User: What chemical problem does this site on bacterial GrpE pose for a nanobody?

Advisor: Its strands and loops mix greasy side chains with charges of both signs, so a binder must cover the former without stranding the latter. All structures and binding effects here are predictions from modelling, not measurements.

User: The target is: MSKKHMKGNGGEVPENSEMSGSEELVAVEPGEPDYRELLARKEEELKQSQDRLLRMAAELDNTRKRLEREKSEGIAYANEGLMKDLLPVLDNLERALEHSENEADCGSLVEGVRMTLKGFLDSLARFGCTPFESVGNAFDPNFHEAVMQEEVADYPERTVIREFQKGYTLKERLLRPAMVVVSKAAGDT

The starting nanobody, numbered sequentially rather than by an antibody scheme, is: QVQLVESGGGLVQAGGSLRLSCAASGRASSIYVYGWFRQAPGKERESVAAILVDTGNAHYADSVKGRFTISRDNSKNTVYLQMNSLKPEDTAVYYCAALVRPPGGGGRGEWYWGQGTQVTVSS

A model of the two together, with the target as the first chain:
Amino acid sequence: MSKKHMKGNGGEVPENSEMSGSEELVAVEPGEPDYRELLARKEEELKQSQDRLLRMAAELDNTRKRLEREKSEGIAYANEGLMKDLLPVLDNLERALEHSENEADCGSLVEGVRMTLKGFLDSLARFGCTPFESVGNAFDPNFHEAVMQEEVADYPERTVIREFQKGYTLKERLLRPAMVVVSKAAGDT
Amino acid sequence: QVQLVESGGGLVQAGGSLRLSCAASGRASSIYVYGWFRQAPGKERESVAAILVDTGNAHYADSVKGRFTISRDNSKNTVYLQMNSLKPEDTAVYYCAALVRPPGGGGRGEWYWGQGTQVTVSS
């Protein structure tokens, strides 16, 4: 019957056919592996080897990302030492302003120093370096270093009452804690 | 690892003067604050003075302001306390202290303490 056309049918299919069972294994010698089991084992070994390669590739990619982040952080904080070395210059400018006000020096000189200080602080801020306020706040060991304590009746316990040296942050991290004087509990006596 | 050794204590009459010295050794180049503290018998230790190594800026407790002067010699890793116009109330064991920068330069420092030197002011 033949009508089909694939030219029809030339199909030609002798019967030998079909292939569903063509994976039968034939044992060749006593003790020789079953070839269906050998193929399945080799396919599983190939899959395991492919899985190991994918894990190795993922590990290499994770290592590359970590090293890129470490490099980026190294660049972002490359100037930390320089910034720390410059902070005493700001402290001295602030102290000079205090002395000039006490000695009644020329007001235009004091104002020029004040504008220079503001410009310097603004420049540091553009690079992520900013001061924080300490006096009047509760002592916070994440931001403050208590270098002295004083008993003062007008303050709650553990309050910053004086700033010995201003603290600064660089982006999300402490560059220099504020060096502060903190109040003692009034009932410690 | 910093070692601090005080010297210069002793007995003095009221109105007199003493000069305390404190020599730092070990990782002394990492010190960024020196302080003097004192403890009278039966009292808690109290702050006396502190000085920043880099700038020489100093701060004093109100009870000693105008009478005591803290100074440092960075080349000798030594801090001094000049005590003038001494009063009997200044009688105490005086301790040198140093705030040491952590390795790598960031973060919080660690305080190191000397053994103390006795100062006695007789009336």

Does a mutant with histidine in place of Leu99 and threonine in place of Arg108, both in CDR3, gain or lose affinity?

Advisor: It is predicted to lose affinity. Originally, Leu99 rests against target Glu145 and Met179, while Arg108 forms a salt bridge with Glu145 and hydrogen-bonds to the target backbone at Pro141 and His144. The mutant cannot be placed reliably, leaving the cause open.

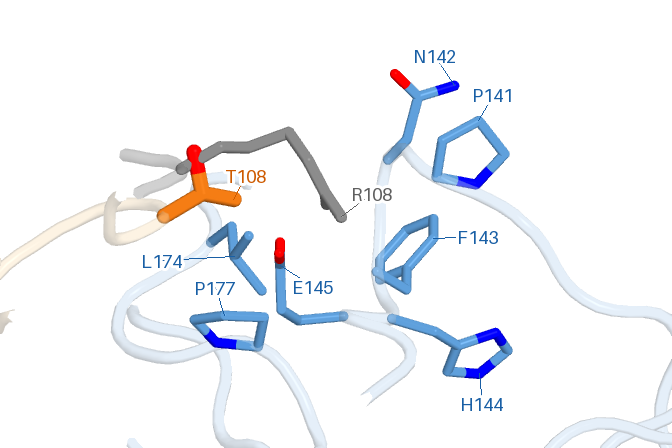
Threonine replacing Arg108 near target Pro141, His144 and Glu145, with the old side chain gray, the new orange and target residues blue. Throughout, dashed lines are the polar contacts of just the one model drawn; the text counts only contacts that most of the models share.

User: Does aspartate in place of CDR2's Thr55, with valine in place of Arg108, improve complementarity?

Advisor: No, predicted binding worsens. Thr55 only grazes target Asn92 and Arg95, and valine cannot reproduce arginine's polar bonds. With no dependable pose, neither mutation can be singled out.

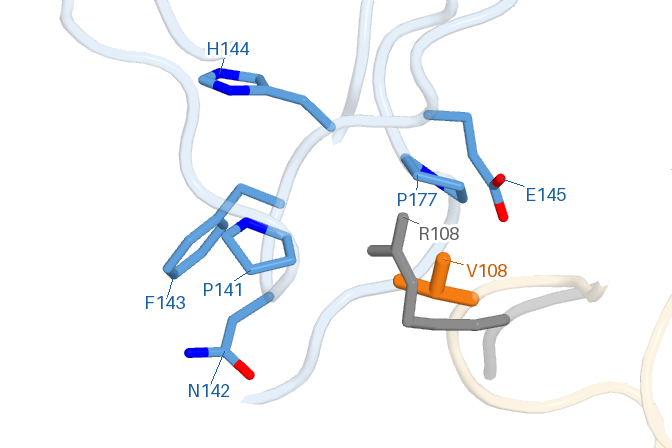
Valine replacing Arg108 near target Pro141, His144 and Glu145.

User: Characterise the outcome of alanine in place of CDR2's Asn57, with glycine in place of Arg108.

Advisor: Predicted binding is about unchanged, so the starting design stays. Ala57 gives up a hydrogen bond to target Arg95, and Gly108 merely brushes Glu145. Arginine's bonds therefore seem dispensable, at least in this pairing.

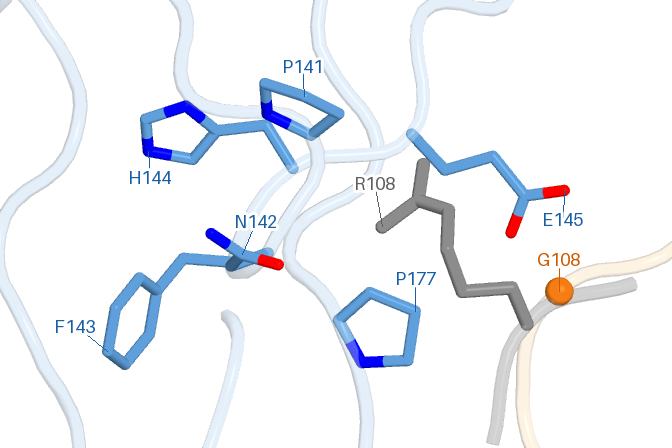
Glycine replacing Arg108 near target Pro141, His144 and Glu145.

User: Is affinity gained or lost with asparagine in place of Gly105 and glutamate in place of Gly109, in CDR3?

Advisor: A large loss is predicted, with no trustworthy pose. Beforehand, Gly105's backbone hydrogen-bonds to target Lys84, and Gly109 skims Glu145. The new acid may repel Glu145, or the loop may need glycine's flexibility.

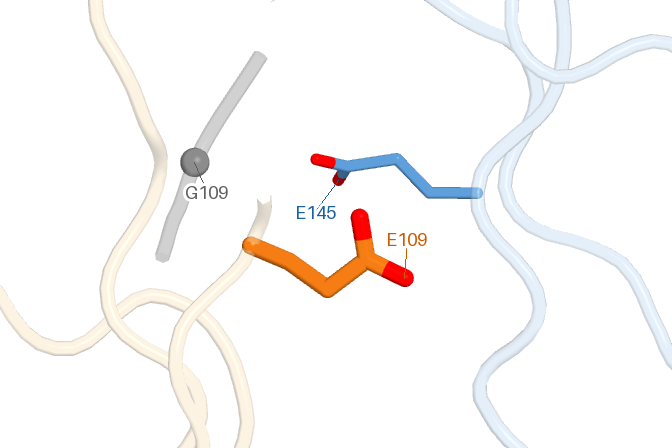
Glutamate replacing Gly109 near target Glu145.

User: Does aspartate in place of His59, in CDR2, improve the fit?

Advisor: Yes, predicted binding improves, making this the running best. Histidine lies against target Met148, Arg162, Phe164 and Val181. Aspartate keeps the Phe164 contact and forms a salt bridge with Arg162, while the backbones of binder Tyr60 and Asp62 gain hydrogen bonds to Arg162 and Glu150. Charge pairing apparently outweighs broader contact.

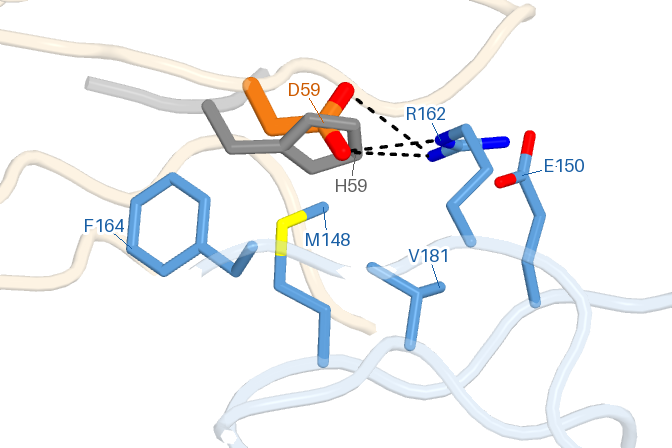
Aspartate replacing His59 near target Met148, Arg162 and Phe164.

User: What is the outcome of tryptophan in place of Arg108?

Advisor: Computed binding barely changes, and the mutation is not kept. The ring spreads across target residues Pro141 through Glu145, plus Leu174 and Pro177, but arginine's hydrogen bonds disappear, plausibly an even trade.

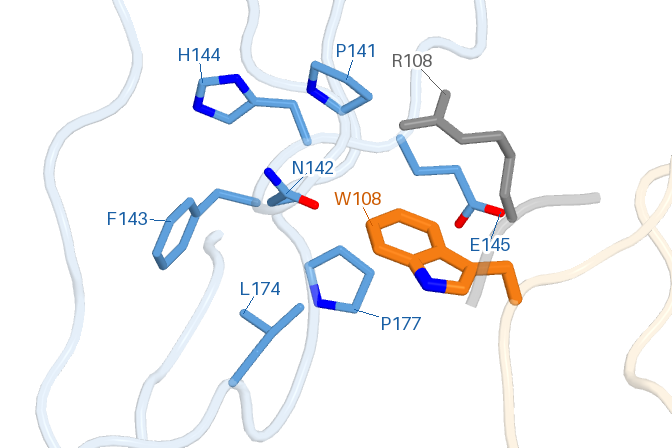
Tryptophan replacing Arg108 near target Pro141, Leu174 and Pro177.

User: Does leucine in place of CDR1's Tyr32, with tyrosine in place of Asp59, raise or lower affinity?

Advisor: It lowers predicted affinity. Leu32 loses tyrosine's hydrogen bond to target Glu145 and hardly reaches Met179. Tyr59 covers target Met148 and Val181 and hydrogen-bonds to Glu150, but the Arg162 salt bridge and neighbouring backbone bonds vanish. Either mutation could be responsible.

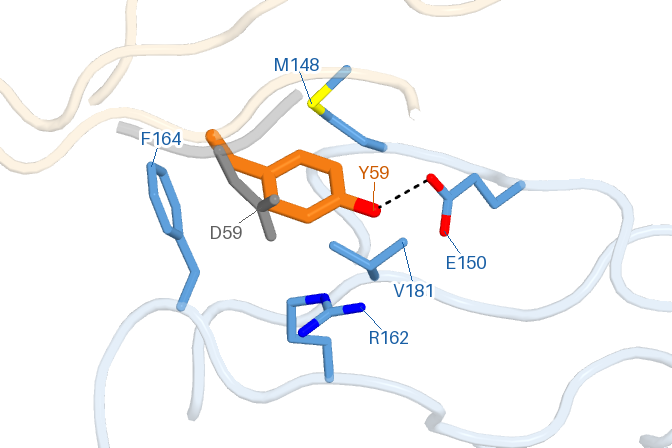
Tyrosine replacing Asp59 near target Glu150, Arg162 and Phe164.

User: Is complementarity better with tyrosine in place of Gly107 and glycine in place of Arg108?

Advisor: Yes, modelled binding improves, and both mutations join the running best. Where Gly107 scarcely meets target Pro177, tyrosine lies against Arg176, Pro177 and Met179. Gly108 trades arginine's contacts for a backbone hydrogen bond to Glu145, while binder Gly109 loses its own. The ring probably helps by covering nonpolar surface, though it is not tested alone.

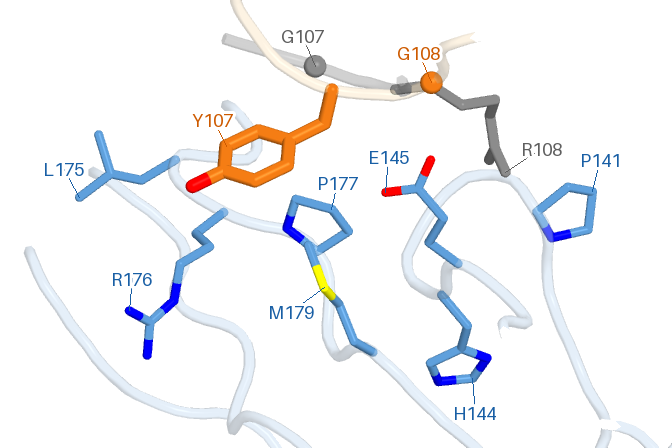
Tyrosine replacing Gly107 and glycine replacing Arg108 near target Glu145, Arg176, Pro177 and Met179.

User: Describe the outcome of valine in place of Asn57 and histidine in place of Asp59.

Advisor: Predicted binding is impaired. Val57 sits closer against target Phe164, and His59 reaches Met148, Val181 and Glu150. However, the Arg162 salt bridge goes, as does binder Tyr32's hold on Glu145, and the added contact seems not to compensate.

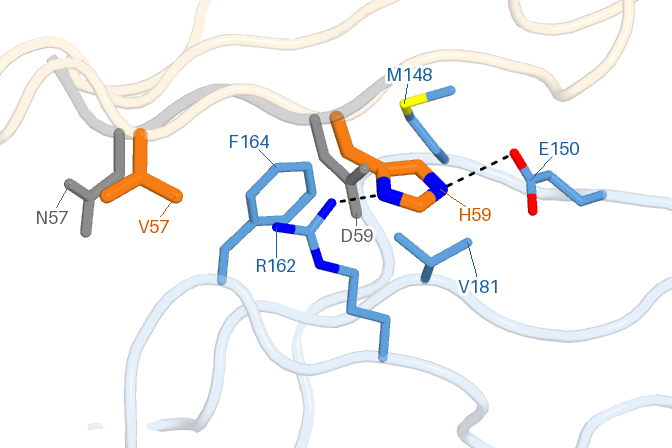
Histidine replacing Asp59 and valine replacing Asn57 near target Arg162 and Phe164.

User: Is affinity gained or lost with tryptophan in place of Tyr32 and serine in place of CDR2's Ala50?

Advisor: Predicted affinity drops sharply, and no credible pose emerges. Tryptophan lacks the hydroxyl Tyr32 can offer target Glu145, and serine adds polarity where Ala50 meets Met148 and Phe164. Either might hurt.

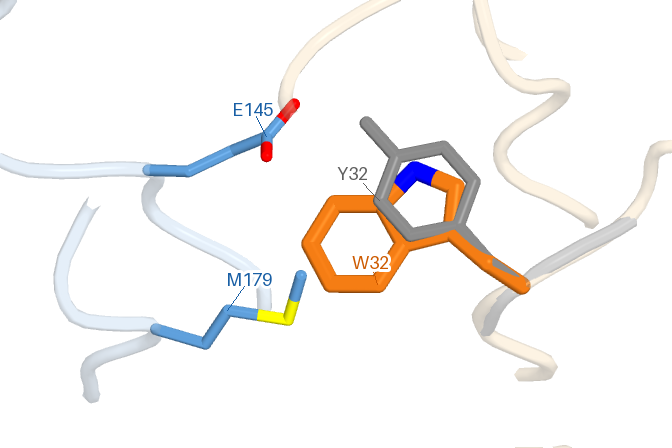
Tryptophan replacing Tyr32 near target Glu145 and Met179, with the mutant laid onto the earlier pose.

User: Does tryptophan in place of Tyr107, with leucine in place of Gly108, improve complementarity?

Advisor: No, predicted binding is essentially unchanged, so neither is kept. Trp107 covers the same target residues as tyrosine, suggesting either ring serves. Leu108 leans on target Glu145 and binder Gly109 regains its backbone bond there, without evident benefit.

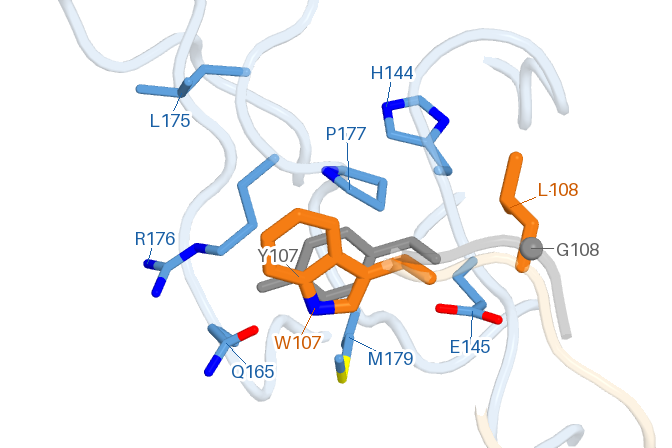
Tryptophan replacing Tyr107 and leucine replacing Gly108 near target Glu145, Arg176 and Pro177.

User: Characterise the outcome of isoleucine in place of both CDR2's Leu52 and Tyr107.

Advisor: Modelled binding is weaker. Ile52 retains target Phe164 and Gln165 and adds Met179. Ile107 abandons Arg176 and Met179 for Asn142, Phe143 and Leu174, staying on Pro177. A flat ring may suit the vacated surface better, though Ile52 could also contribute.

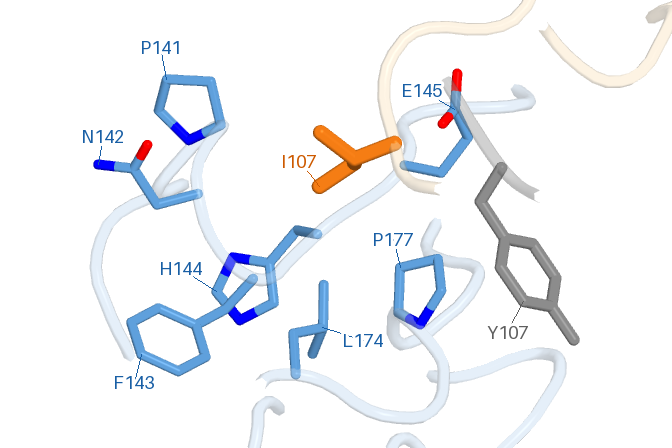
Isoleucine replacing Tyr107 near target Phe143, Leu174 and Pro177, with the old binder laid onto the new pose.

User: Does histidine in place of Asp59, by itself, gain or lose affinity?

Advisor: The predicted loss is large. Histidine keeps only target Phe164. The Arg162 salt bridge disappears, along with binder Tyr60's backbone bond and Tyr32's contacts with Glu145. This isolates position 59 and suggests aspartate steadies the wider interface.

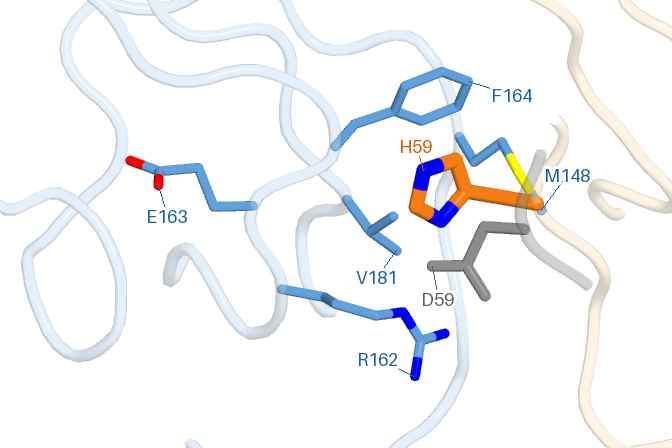
Histidine replacing Asp59 near target Arg162 and Phe164.

User: Does histidine in place of Tyr32, with serine in place of CDR2's Ala58, improve the fit?

Advisor: No, predicted binding worsens. Position 58 only brushes target Phe164 either way. His32 keeps Met179 but loses Glu145, perhaps because it is shorter. Binder Tyr107 also slips off Arg176 and Met179, and Gly108 loses its backbone bond.

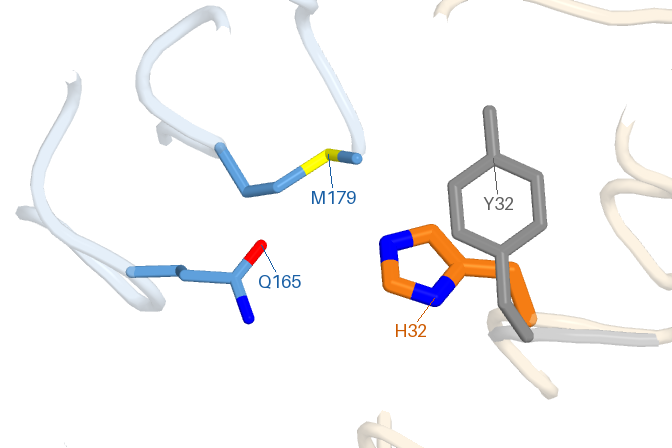
Histidine replacing Tyr32 near target Gln165 and Met179, with the old binder laid onto the new pose.

User: What is the outcome of alanine in place of Asn57 and tryptophan in place of Gly108?

Advisor: Predicted binding improves, and this becomes the running best. Position 57 remains marginal to target Phe164. Trp108 keeps the backbone bond to Glu145, covers Asn142, His144, Glu145, Leu174 and Pro177, and hydrogen-bonds to His144's backbone. Binder Gly109 bonds to Glu145 again. Tryptophan plausibly helps by filling space that glycine leaves empty, though Ala57 may share the credit.

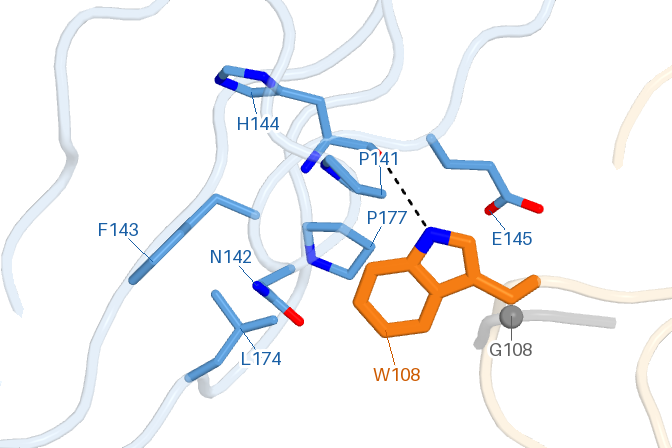
Tryptophan replacing Gly108 near target His144, Glu145, Leu174 and Pro177.

User: Does isoleucine in place of CDR1's Val33 raise or lower affinity?

Advisor: It lowers predicted affinity. Isoleucine keeps target Val147 and adds Met179, but binder Trp108 loses its packing against His144. The extra bulk may nudge the interface out of position.

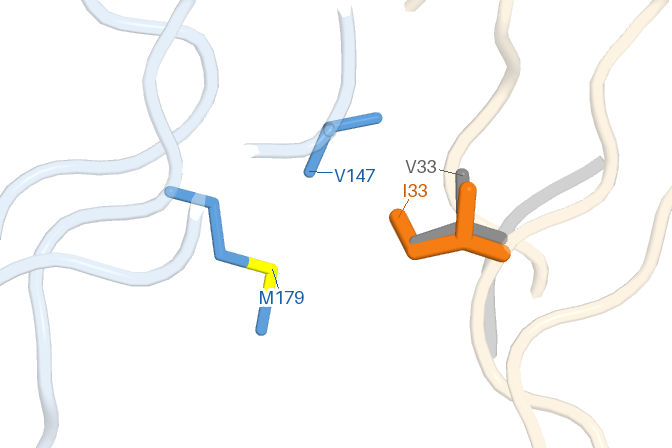
Isoleucine replacing Val33 near target Val147 and Met179.

User: Which design is best overall?

Advisor: The one carrying Ala57, Asp59, Tyr107 and Trp108. It is predicted to bind far better than the start, with moderate confidence in its interface.

Its sequence is: QVQLVESGGGLVQAGGSLRLSCAASGRASSIYVYGWFRQAPGKERESVAAILVDTGAADYADSVKGRFTISRDNSKNTVYLQMNSLKPEDTAVYYCAALVRPPGGGYWGEWYWGQGTQVTVSS

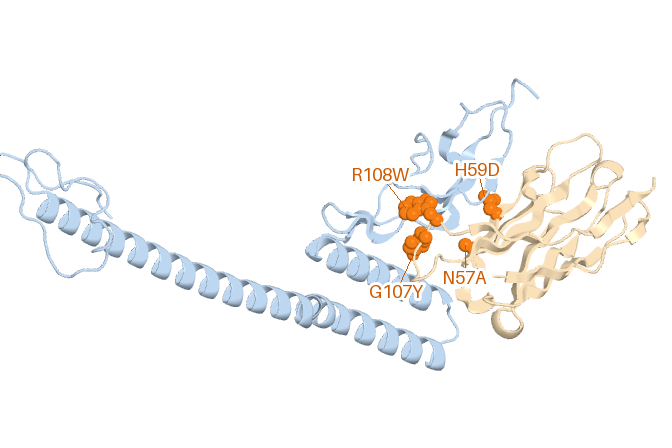
The final complex, with the target pale blue, the binder pale orange and side chains that differ from the start as orange spheres.

User: What does this target want from a binder?

Advisor: Most clearly, the predictions favor aspartate at binder position 59, paired with target Arg162. They also favor an aromatic at 107 over target Arg176, Pro177 and Met179 and, alongside it, tryptophan at 108 against the His144 region. Tyr32 appears to suit target Glu145 and Met179, while nonpolar Ala50 and Leu52 cover Phe164.

They disfavor histidine at 59 and isoleucine at 33. On weaker evidence from paired mutations, they also disfavor replacing Tyr32, Gly105 or Gly109. Touching more of the target seems to help only when the existing contacts survive.